# Shaping a minibinder against a hemoglobin linker chain

The surface this binder covers runs along a helical stretch of the target, across a hydrophobic loop, and onto a region where exposed leucines and aromatic rings lie beside a cluster of lysines. The target is the giant extracellular hemoglobin linker 2 chain of Tylorrhynchus heterochetus, and the minibinder has 79 residues and three helices. All structures and outcomes here come from computation, not experiment.

Target sequence: DDCVCPGGREWASVASKADSQEARVNRLAGRVEALAENLRAGGDRLSHYKSEFRELEFRVDELEGNGCEPRHFQCGGSAMECISDLLTCDGSPDCANGADEDSDVCHIPPIAGTLLVGHLNTDHDFCTKRKPNEFDLFISSVQRSSYFQSRLKVKGNLQIKYTAEGRDQEDVLQVKGYYNFGTHQLVILPPEDDRLGIVCNFRAGNDDRCRAHIVHEASLEHCGDDFVFVKEDDHH

Starting binder: GIDLSDLSNEEFKELMIIFAEQFFGIDADSLSAEQMWLIIFELQDYVEEYGPDGEYGPIITEEVVKQLYPLLRRYLRSQ

Modelled complex:
């Protein structure tokens, strides 16, 4: 029989398997590339909507540390396990002991409708242009996506009060940010080109205040002295 | 619509780099997990703000965003 040799069949079978695997990889790459090409076709116009968030990693001020690498949640227990804080309170126990889903860890301090007021000392402010003496942060929404529950999306308005040329001035900016369960931090992303954001640290048992500082996005250096956001009472 | 659910971790990372470049003007060889999360967060914000009326509304949809989050979780768990 003239069309089949043992080496020929085995070679053709190996080549066929390699072609099949390559074809599968090419189909997957093609879907990614097709999506990317559609996005690139409009890329120039979209750049006007976003955003100089390079190095948008607000370092948690962890002078004492928790025994984990940065951006990790300490599960505790005898194993001292660490997981990414992006997995904390995500609806599934990622820590072996389930600590990342504990009700105390997954408590939500920020509430929509809240006004947080912070008074700042301007004497050590070497990085802001305004040298603000007060921030009024109104939280307009706190949303927890069913598809990513480990961080809450926060939106609001930041009123910045300052003195310029002997006159009281104020600006109001729309802001957005997130709450990080793993670090107990409310993070306000930079609303302006100076790339200054705000990080506010909550402590267990006290939803009415958080210790805050202004952070430069790229350097992660604190800007000025720490201050405290305090929840303003609702007068009825 | 577009089904991204069977992308590999490497394909997911490549897609996130494309999003960083196309949506945010960031030319990066690699992204940290935090940066990938922030990209998805901003895409979600875009969908919520502009919806189907946005320039990329037919492409960047809630369905796309909801597929990216599980891929990020899978990537995080593989680390």
């Amino acid at each position: 029989d003239d069309c089949v040799c043992p080496g020929g069949r085995e070679w053709a079978s190996v080549a066929s398997k390699a072609d099949s695997q390559e074809a599968r990889v090419n189909r997957l790459a093609g879907r990614v590339e097709a999506l990317a090409e559609n996005l690139r076709a409009g890329g120039d116009r979209l750049s006007h909507y976003k955003s100089e968030f390079r190095e948008l990693e607000f370092r948690v001020d962890e002078l004492e540390g928790n025994g984990c690498e940065p951006r990790h949640f300490q599960c505790g227990g005898s194993a001292m396990e660490c997981i990414s804080d992006l997995l904390t309170c995500d609806g599934s126990p990622d820590c072996a002991n389930g600590a990342d889903e504990d009700s105390d860890v997954c408590h939500i301090p920020p509430i929509a409708g809240t006004l947080l007021v912070g008074h700042l000392n301007t004497d050590h402010d070497f990085c802001t242009k305004r040298k603000p003496n007060e921030f009024d942060l109104f939280i307009s929404s706190v949303q927890r996506s069913s598809y990513f529950q480990s961080r809450l999306k926060v939106k609001g308005n930041l009123q910045i009060k300052y003195t310029a040329e002997g006159r009281d001035q104020e600006d109001v900016l729309q802001v957005k940010g997130y709450y990080n369960f793993g670090t107990h931090q409310l993070v306000i992303l930079p609303p302006e080109d100076d790339r200054l954001g705000i990080v506010c640290n909550f402590r267990a048992g006290n939803d009415d205040r958080c210790r805050a500082h202004i952070v430069h996005e790229a350097s992660l250096e604190h800007c000025g002295d720490d201050f405290v956001f305090v929840k303003e009472d609702d007068h009825h | 619509g577009i089904d991204l659910s069977d992308l590999s971790n490497e394909e997911f990372k490549e897609l996130m780099i494309i999003f960083a470049e196309q949506f945010f003007g960031i030319d990066a060889d690699s992204l940290s997990a935090e940066q990938m999360w922030l990209i998805i967060f901003e895409l979600q914000d875009y969908v919520e703000e502009y919806g189907p009326d946005g320039e990329y509304g037919p492409i960047i949809t809630e369905e796309v965003v909801k597929q990216l989050y599980p891929l990020l979780r899978r990537y995080l768990r593989s680390q």

Each variant is made from the working design, the best so far, and compared with it. Target residues are always identified as such; all others are the binder's.

## The lysine cluster and the binder's second loop

The first variant combines A33P, F41M and E55P. In helix 2, A33 grazes target L86 and F41 rests against target K153 and L189; in the following loop, E55 pairs with target R45. The predicted effect on binding is neutral, so the starting design stays. M41 loses target L189, while P55 trades the salt bridge for a backbone hydrogen bond and contact with target Y49. These exchanges may offset one another.

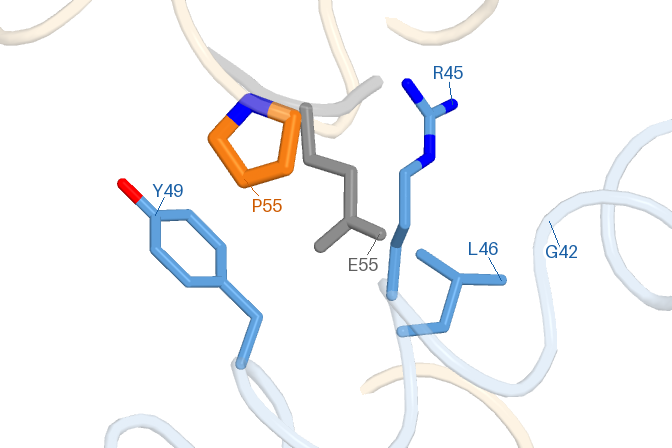
E55P beside target R45, L46 and Y49, with the old side chain gray, the new one orange and target residues blue. Throughout, dashed lines are the polar contacts of just the one model drawn; the text counts only contacts that most of the models share.

Next come D45F, E48D, I59S and R77Y. D45 forms salt bridges with target K153, K155 and K176, E48 with target K153, and R77 with target D90 and D94; I59 touches target N38 and L39. This variant is predicted to show weaker binding than the working design and is set aside. D48 keeps its bridge, but F45 and Y77 cannot pair charges, and S59 loses contact. Lost charge complementarity is a plausible cause, though no change is isolated.

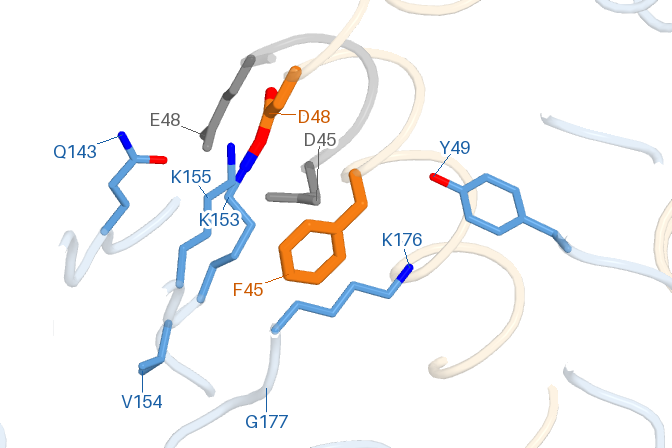
D45F and E48D with target K153, K155 and K176.

D45E alone lengthens the helix 2 acid facing those lysines. Predicted affinity is maintained, and D45 stays. Glutamate still bridges to target K153 and K155 while merely touching target K176, which suggests that either acid can serve the cluster.

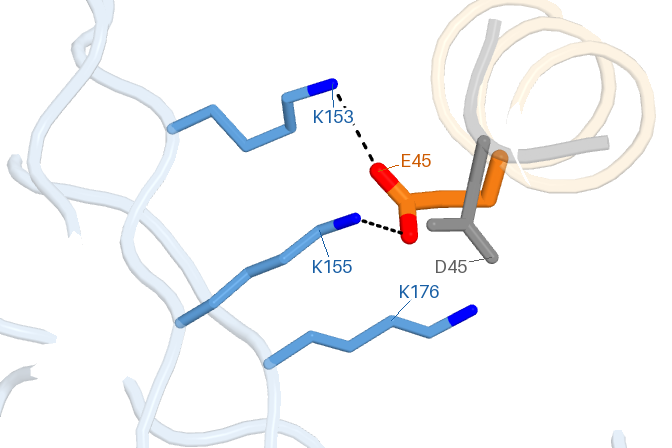
D45E among target K153, K155 and K176.

E48Q, I60E and L72W alter residues that meet target K153, L39 and F148, respectively. The modelled consequence is that binding worsens greatly, and none is kept. The binder shifts: Q48 loses contact, E60 pairs with target R31, and W72 lies against target L86 and L87. Adding charge at one hydrophobic contact and bulk at another may disrupt the original fit.

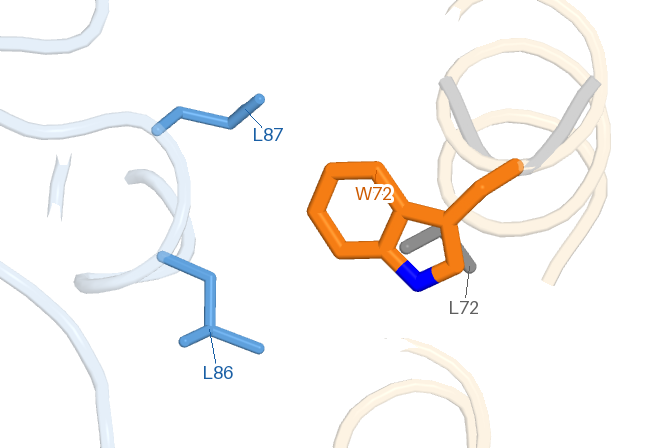
L72W near target L86 and L87, with the old binder overlaid on the new pose.

F41Y, E55W and K66V change the ring against target K153 and L189, the acid paired with target R45, and the helix 3 lysine against target Y147. Incorporating them probably reduces predicted affinity, so they are left out. Y41 and W55 hydrogen-bond to the backbone of target G177 and G42, respectively, and V66 keeps its neighbor. These gains may not repay the salt bridges lost at position 55 and between E34 and target R71.

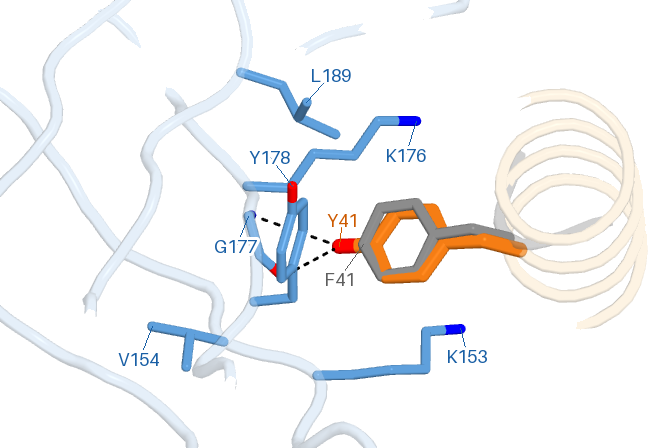
F41Y with target K153, K176, G177 and L189.

Q22N, at a helix 1 residue touching target R40, now joins A33P, F41M and E55P, near target L86, K153 and R45. The combination is predicted to bind more loosely and is dropped. N22 adds contacts with target L39 and K50, while E34 loses its bridge to target R71 and I59 leaves target L39. Only Q22N distinguishes this from the first variant, so it appears unfavorable in this company, perhaps indirectly.

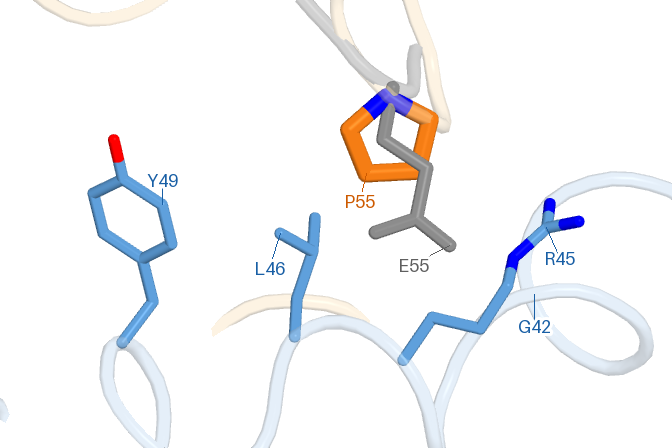
E55P with target G42, R45, L46 and Y49.

## Helices 1 and 3 and their neighbors

A33P and E55P, near target L86 and R45, are next combined with R73K in helix 3, where arginine hydrogen-bonds to the backbone of target Y147. The computed effect on binding is slightly positive, and all three enter the working design. K73 lies against target L87 and F148 and bridges to target D90; P33 remains peripheral and P55 has no stable contact. The new fit at position 73 or backbone stiffening by proline could contribute.

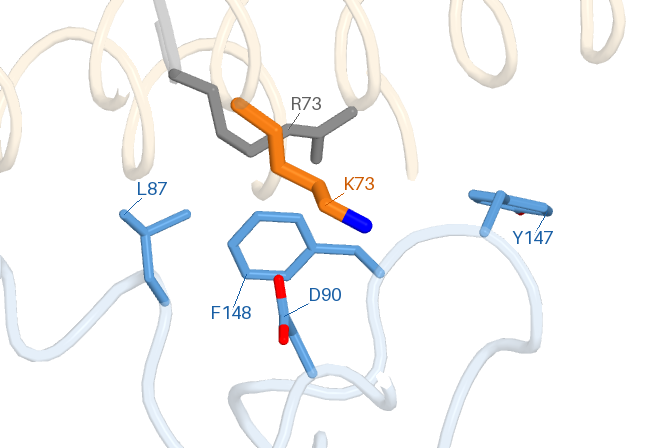
R73K with target L87, D90, Y147 and F148.

F24V shrinks a helix 1 side chain resting on target F53. The variant is expected to bind on par with the working design, which retains F24. Valine touches target L56 instead, so one hydrophobic contact may substitute for another.

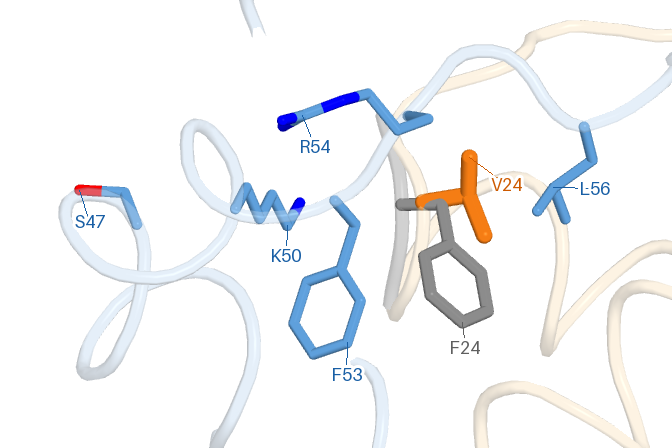
F24V near target F53 and L56.

K13R, Q22E, A28T and K73Q follow. K13 has no lasting partner, A28 brushes target R24, Q22 touches target L39 and R40, and K73 pairs with target D90. Computed affinity is maintained, and nothing is adopted. R13 and T28 make no stable contact, E22 gains a bridge to target R40, and Q73 keeps only target F148. The charge pair gained may balance the one lost.

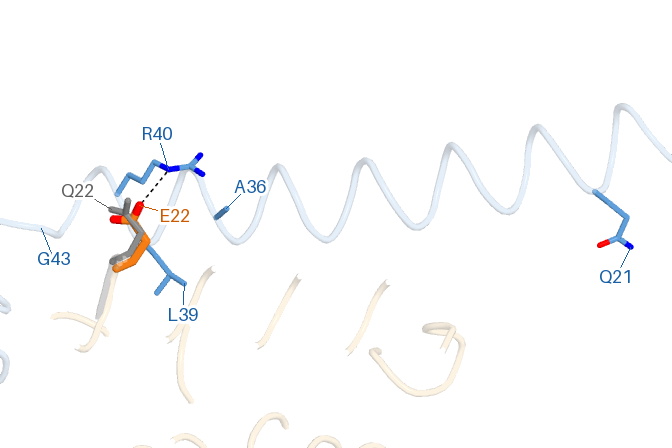
Q22E with target A36, L39 and R40.

Another variant joins Q22E with K66F and K73M, at residues contacting target R40, Y147 and D90, respectively. Here modelled binding holds, leaving the working design unchanged. E22 again bridges to target R40, F66 stays against target Y147, and M73 touches target D90 and F148. A positive charge at position 73 seems dispensable, at least alongside E22.

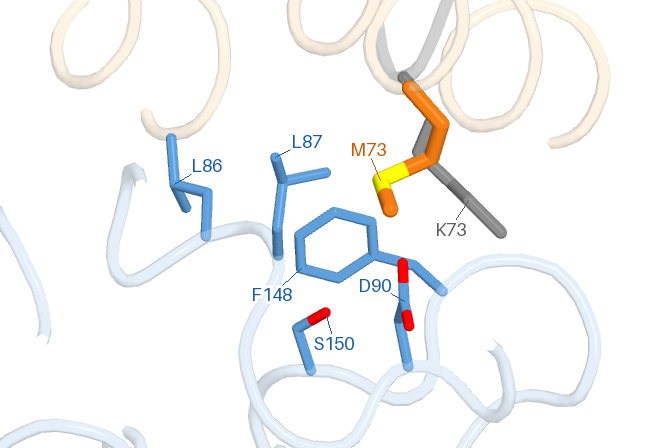
K73M with target L87, D90 and F148.

F23M, F24I, Y46I and Y69I replace aromatic residues across all three helices. F23 touches target L46, F24 target F53, Y46 target L46 and Y49, and Y69 target Y147 and F148. Incorporating these changes is expected to reduce affinity sharply, and they are discarded. Every replacement still touches the target, so contacts alone do not explain the loss. The rings may collectively fill space or support the binder's fold.

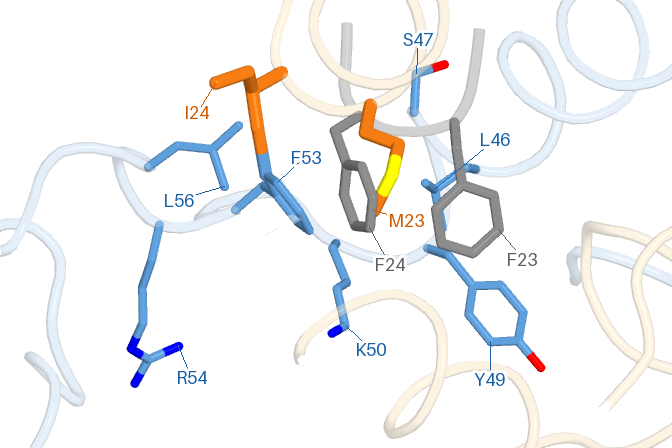
F24I and F23M near target L46, F53 and L56.

Q35H changes a helix 2 residue that only skims target E57. Its predicted binding is about indistinguishable from that of the working design, so Q35 stays. Histidine hydrogen-bonds to target E57 and touches target F53, but an exposed hydrogen bond may gain little over one made with water.

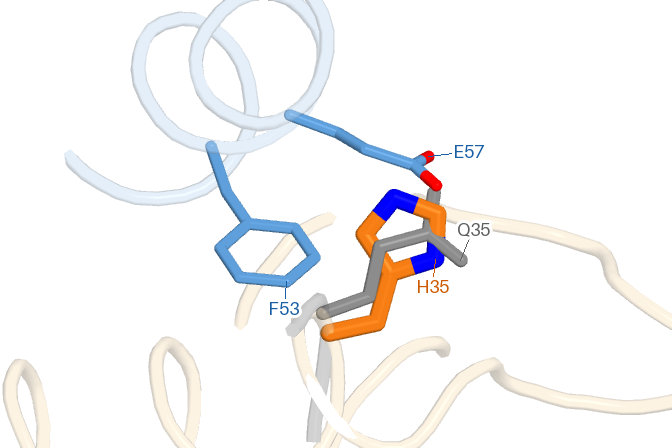
Q35H with target F53 and E57.

Q22N now appears alone, shortening the amide against target L39 and R40. The predicted effect on binding is slightly positive, and N22 is carried forward. It keeps target L39 and hydrogen-bonds to target Q21, while E21 gains a bridge to target R24. Given its earlier showing, the benefit probably depends on the surrounding sequence.

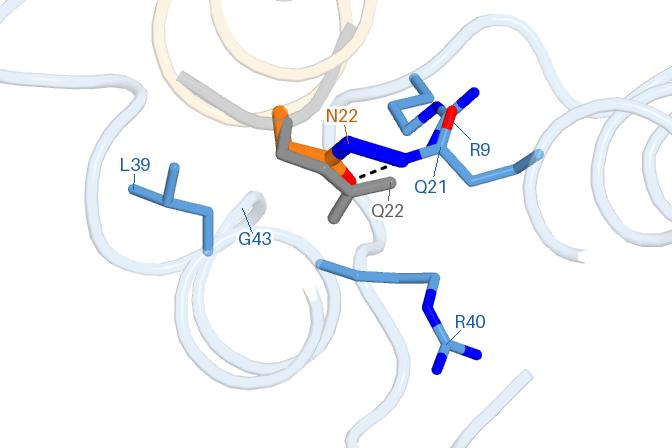
Q22N with target Q21, L39 and R40.

## The aromatic patch facing helices 2 and 3

G25Y, W37A and E48G come together. The loop residue G25 grazes target K50 and R54, W37 nestles among target L86, F148, R151 and Y178, and E48 bridges to target K153 and K155. The variant is predicted to bind far more weakly and is not kept. The binder repositions, with Y25 reaching target R45 and K50, A37 retaining only target L86, and G48 losing contact. An emptied patch, lost charge pairs and a helix loosened by glycine could all contribute.

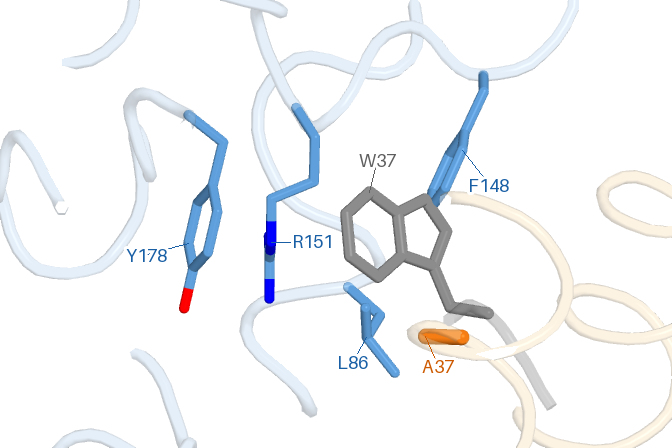
W37A with target L86, F148, R151 and Y178.

The next changes are I26L, W37F, Y69F and K73Q. I26 touches target R54, E55 and L56, W37 occupies the same patch, Y69 meets target Y147 and F148, and K73 bridges to target D90. Predicted affinity increases, and all four join the working design. In a shifted pose, F37 and F69 keep their predecessors' partners, while L26 loses contact. Q73 hydrogen-bonds to target S150 and the backbone of target L86. Smaller rings and these bonds may let the helices settle better, but no single change can take the credit.

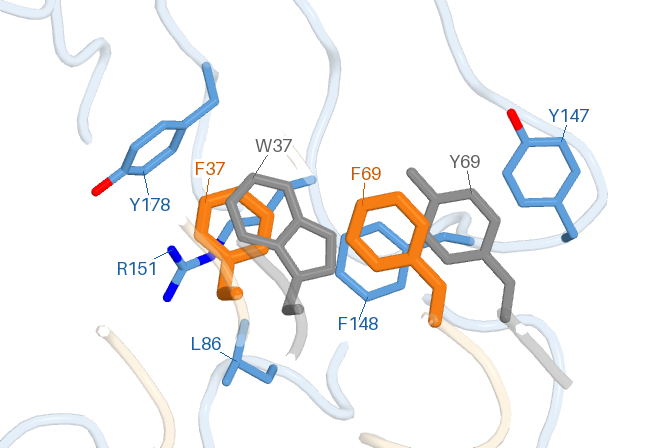
W37F and Y69F with target L86, Y147, F148, R151 and Y178.

K66W places a large ring where lysine lies against target Y147. Modelled binding holds, and K66 remains. The pose shifts and tryptophan adds a hydrogen bond to that tyrosine. Every side chain tried here reaches it, suggesting an undemanding contact.

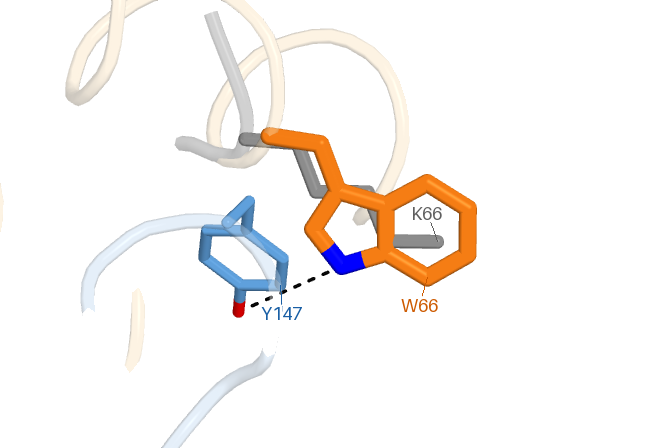
K66W beside target Y147.

## The amino terminus and the polar contacts

I2M changes a residue near the binder's amino terminus that touches target R31. Incorporating it is not expected to alter affinity, so I2 is retained. Methionine has no stable contact in the shifted pose, while S8 and E11 engage target R24. This end of the binder appears to have several comparable arrangements.

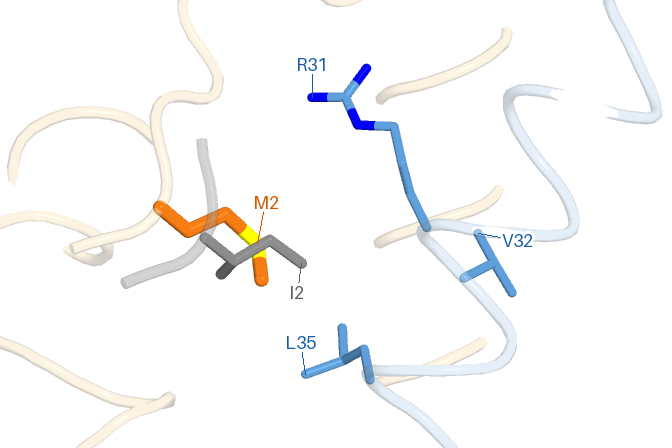
I2M near target R31, V32 and L35.

D6N, D45E, P55D and Q73K are then combined. D6 has no regular partner, D45 faces the target's lysines, P55 touches target L46 and Y49, and Q73 hydrogen-bonds to target L86 and S150. The prediction is looser binding, and the set is rejected. As the binder shifts, N6 brushes target L28, E45 lacks the bridge to target K176, and D55 approaches the like-charged target D1. That repulsion and the hydrogen bonds lost at position 73 are plausible costs.

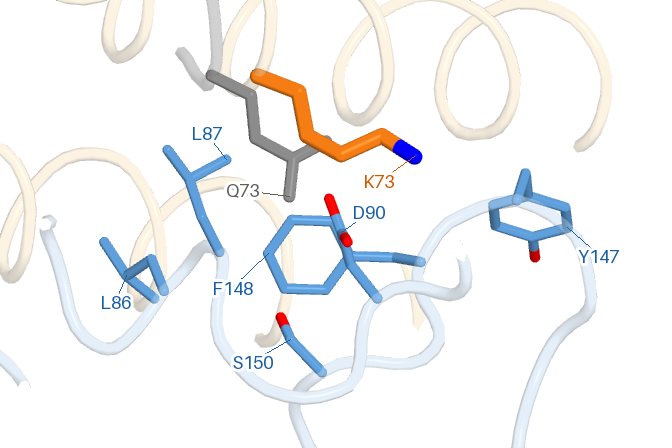
Q73K with target L86, L87, D90, F148 and S150.

D45E is made by itself in this working design, where aspartate bridges to target K153, K155 and K176. The computed effect on binding is neutral, and D45 stays. Although the pose shifts, glutamate again keeps the bridges to target K153 and K155. The preceding loss therefore probably involves the other changes.

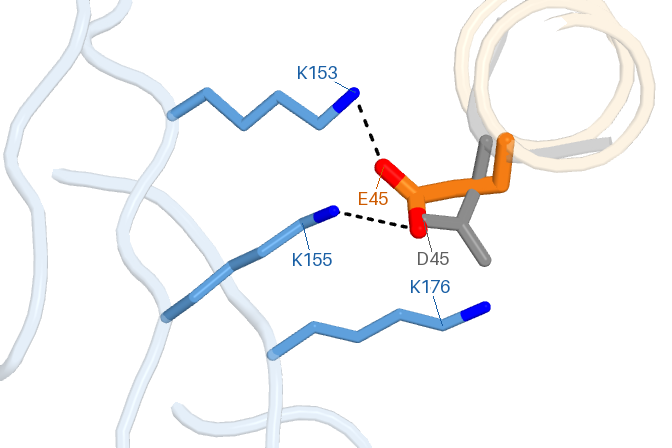
D45E facing target K153, K155 and K176.

## The whole interface

The best design carries Q22N, I26L, A33P, W37F, E55P, Y69F and R73Q, and is predicted to bind far better than the starting binder.

Final binder: GIDLSDLSNEEFKELMIIFAENFFGLDADSLSPEQMFLIIFELQDYVEEYGPDGPYGPIITEEVVKQLFPLLQRYLRSQ

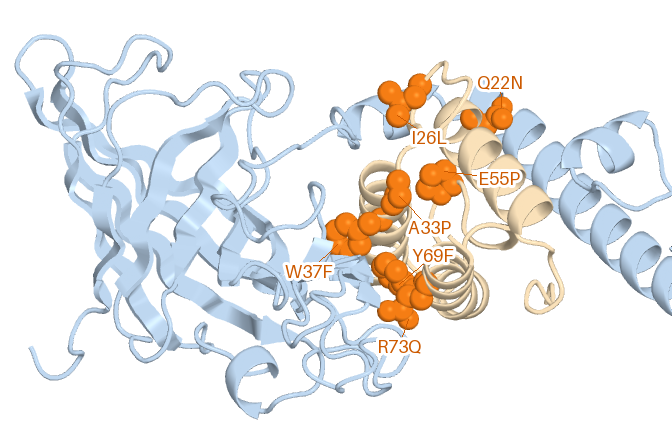
The final complex, with the target pale blue, the binder pale orange and side chains that differ from the start as orange spheres.

The predictions favor a binder anchored by aromatic rings on helices 2 and 3. Phenylalanine suits position 37, against target L86, F148, R151 and Y178, and position 69, against target Y147 and F148. F41 covers target L189, while F23, F24 and Y46 gather around target F53.

Around these rings, the favored designs match the target's charges. Either acid at position 45, together with E42 and E48, meets the target's lysines; E34 pairs with target R71 and R151, and R77 with target D90 and D94. In the final setting, glutamine at position 73 supplies hydrogen bonds, while asparagine at position 22 offers a small, context-dependent gain. Positions 2, 35 and 66 tolerate the single changes tried.

The predictions disfavor combinations that strip several rings, reduce position 37 to alanine, remove acids facing the lysines, or put charge at position 60 with bulk at position 72. Because those changes come in groups, they are warnings about combinations more than about individual residues. An added hydrogen bond alone does not reliably improve predicted binding.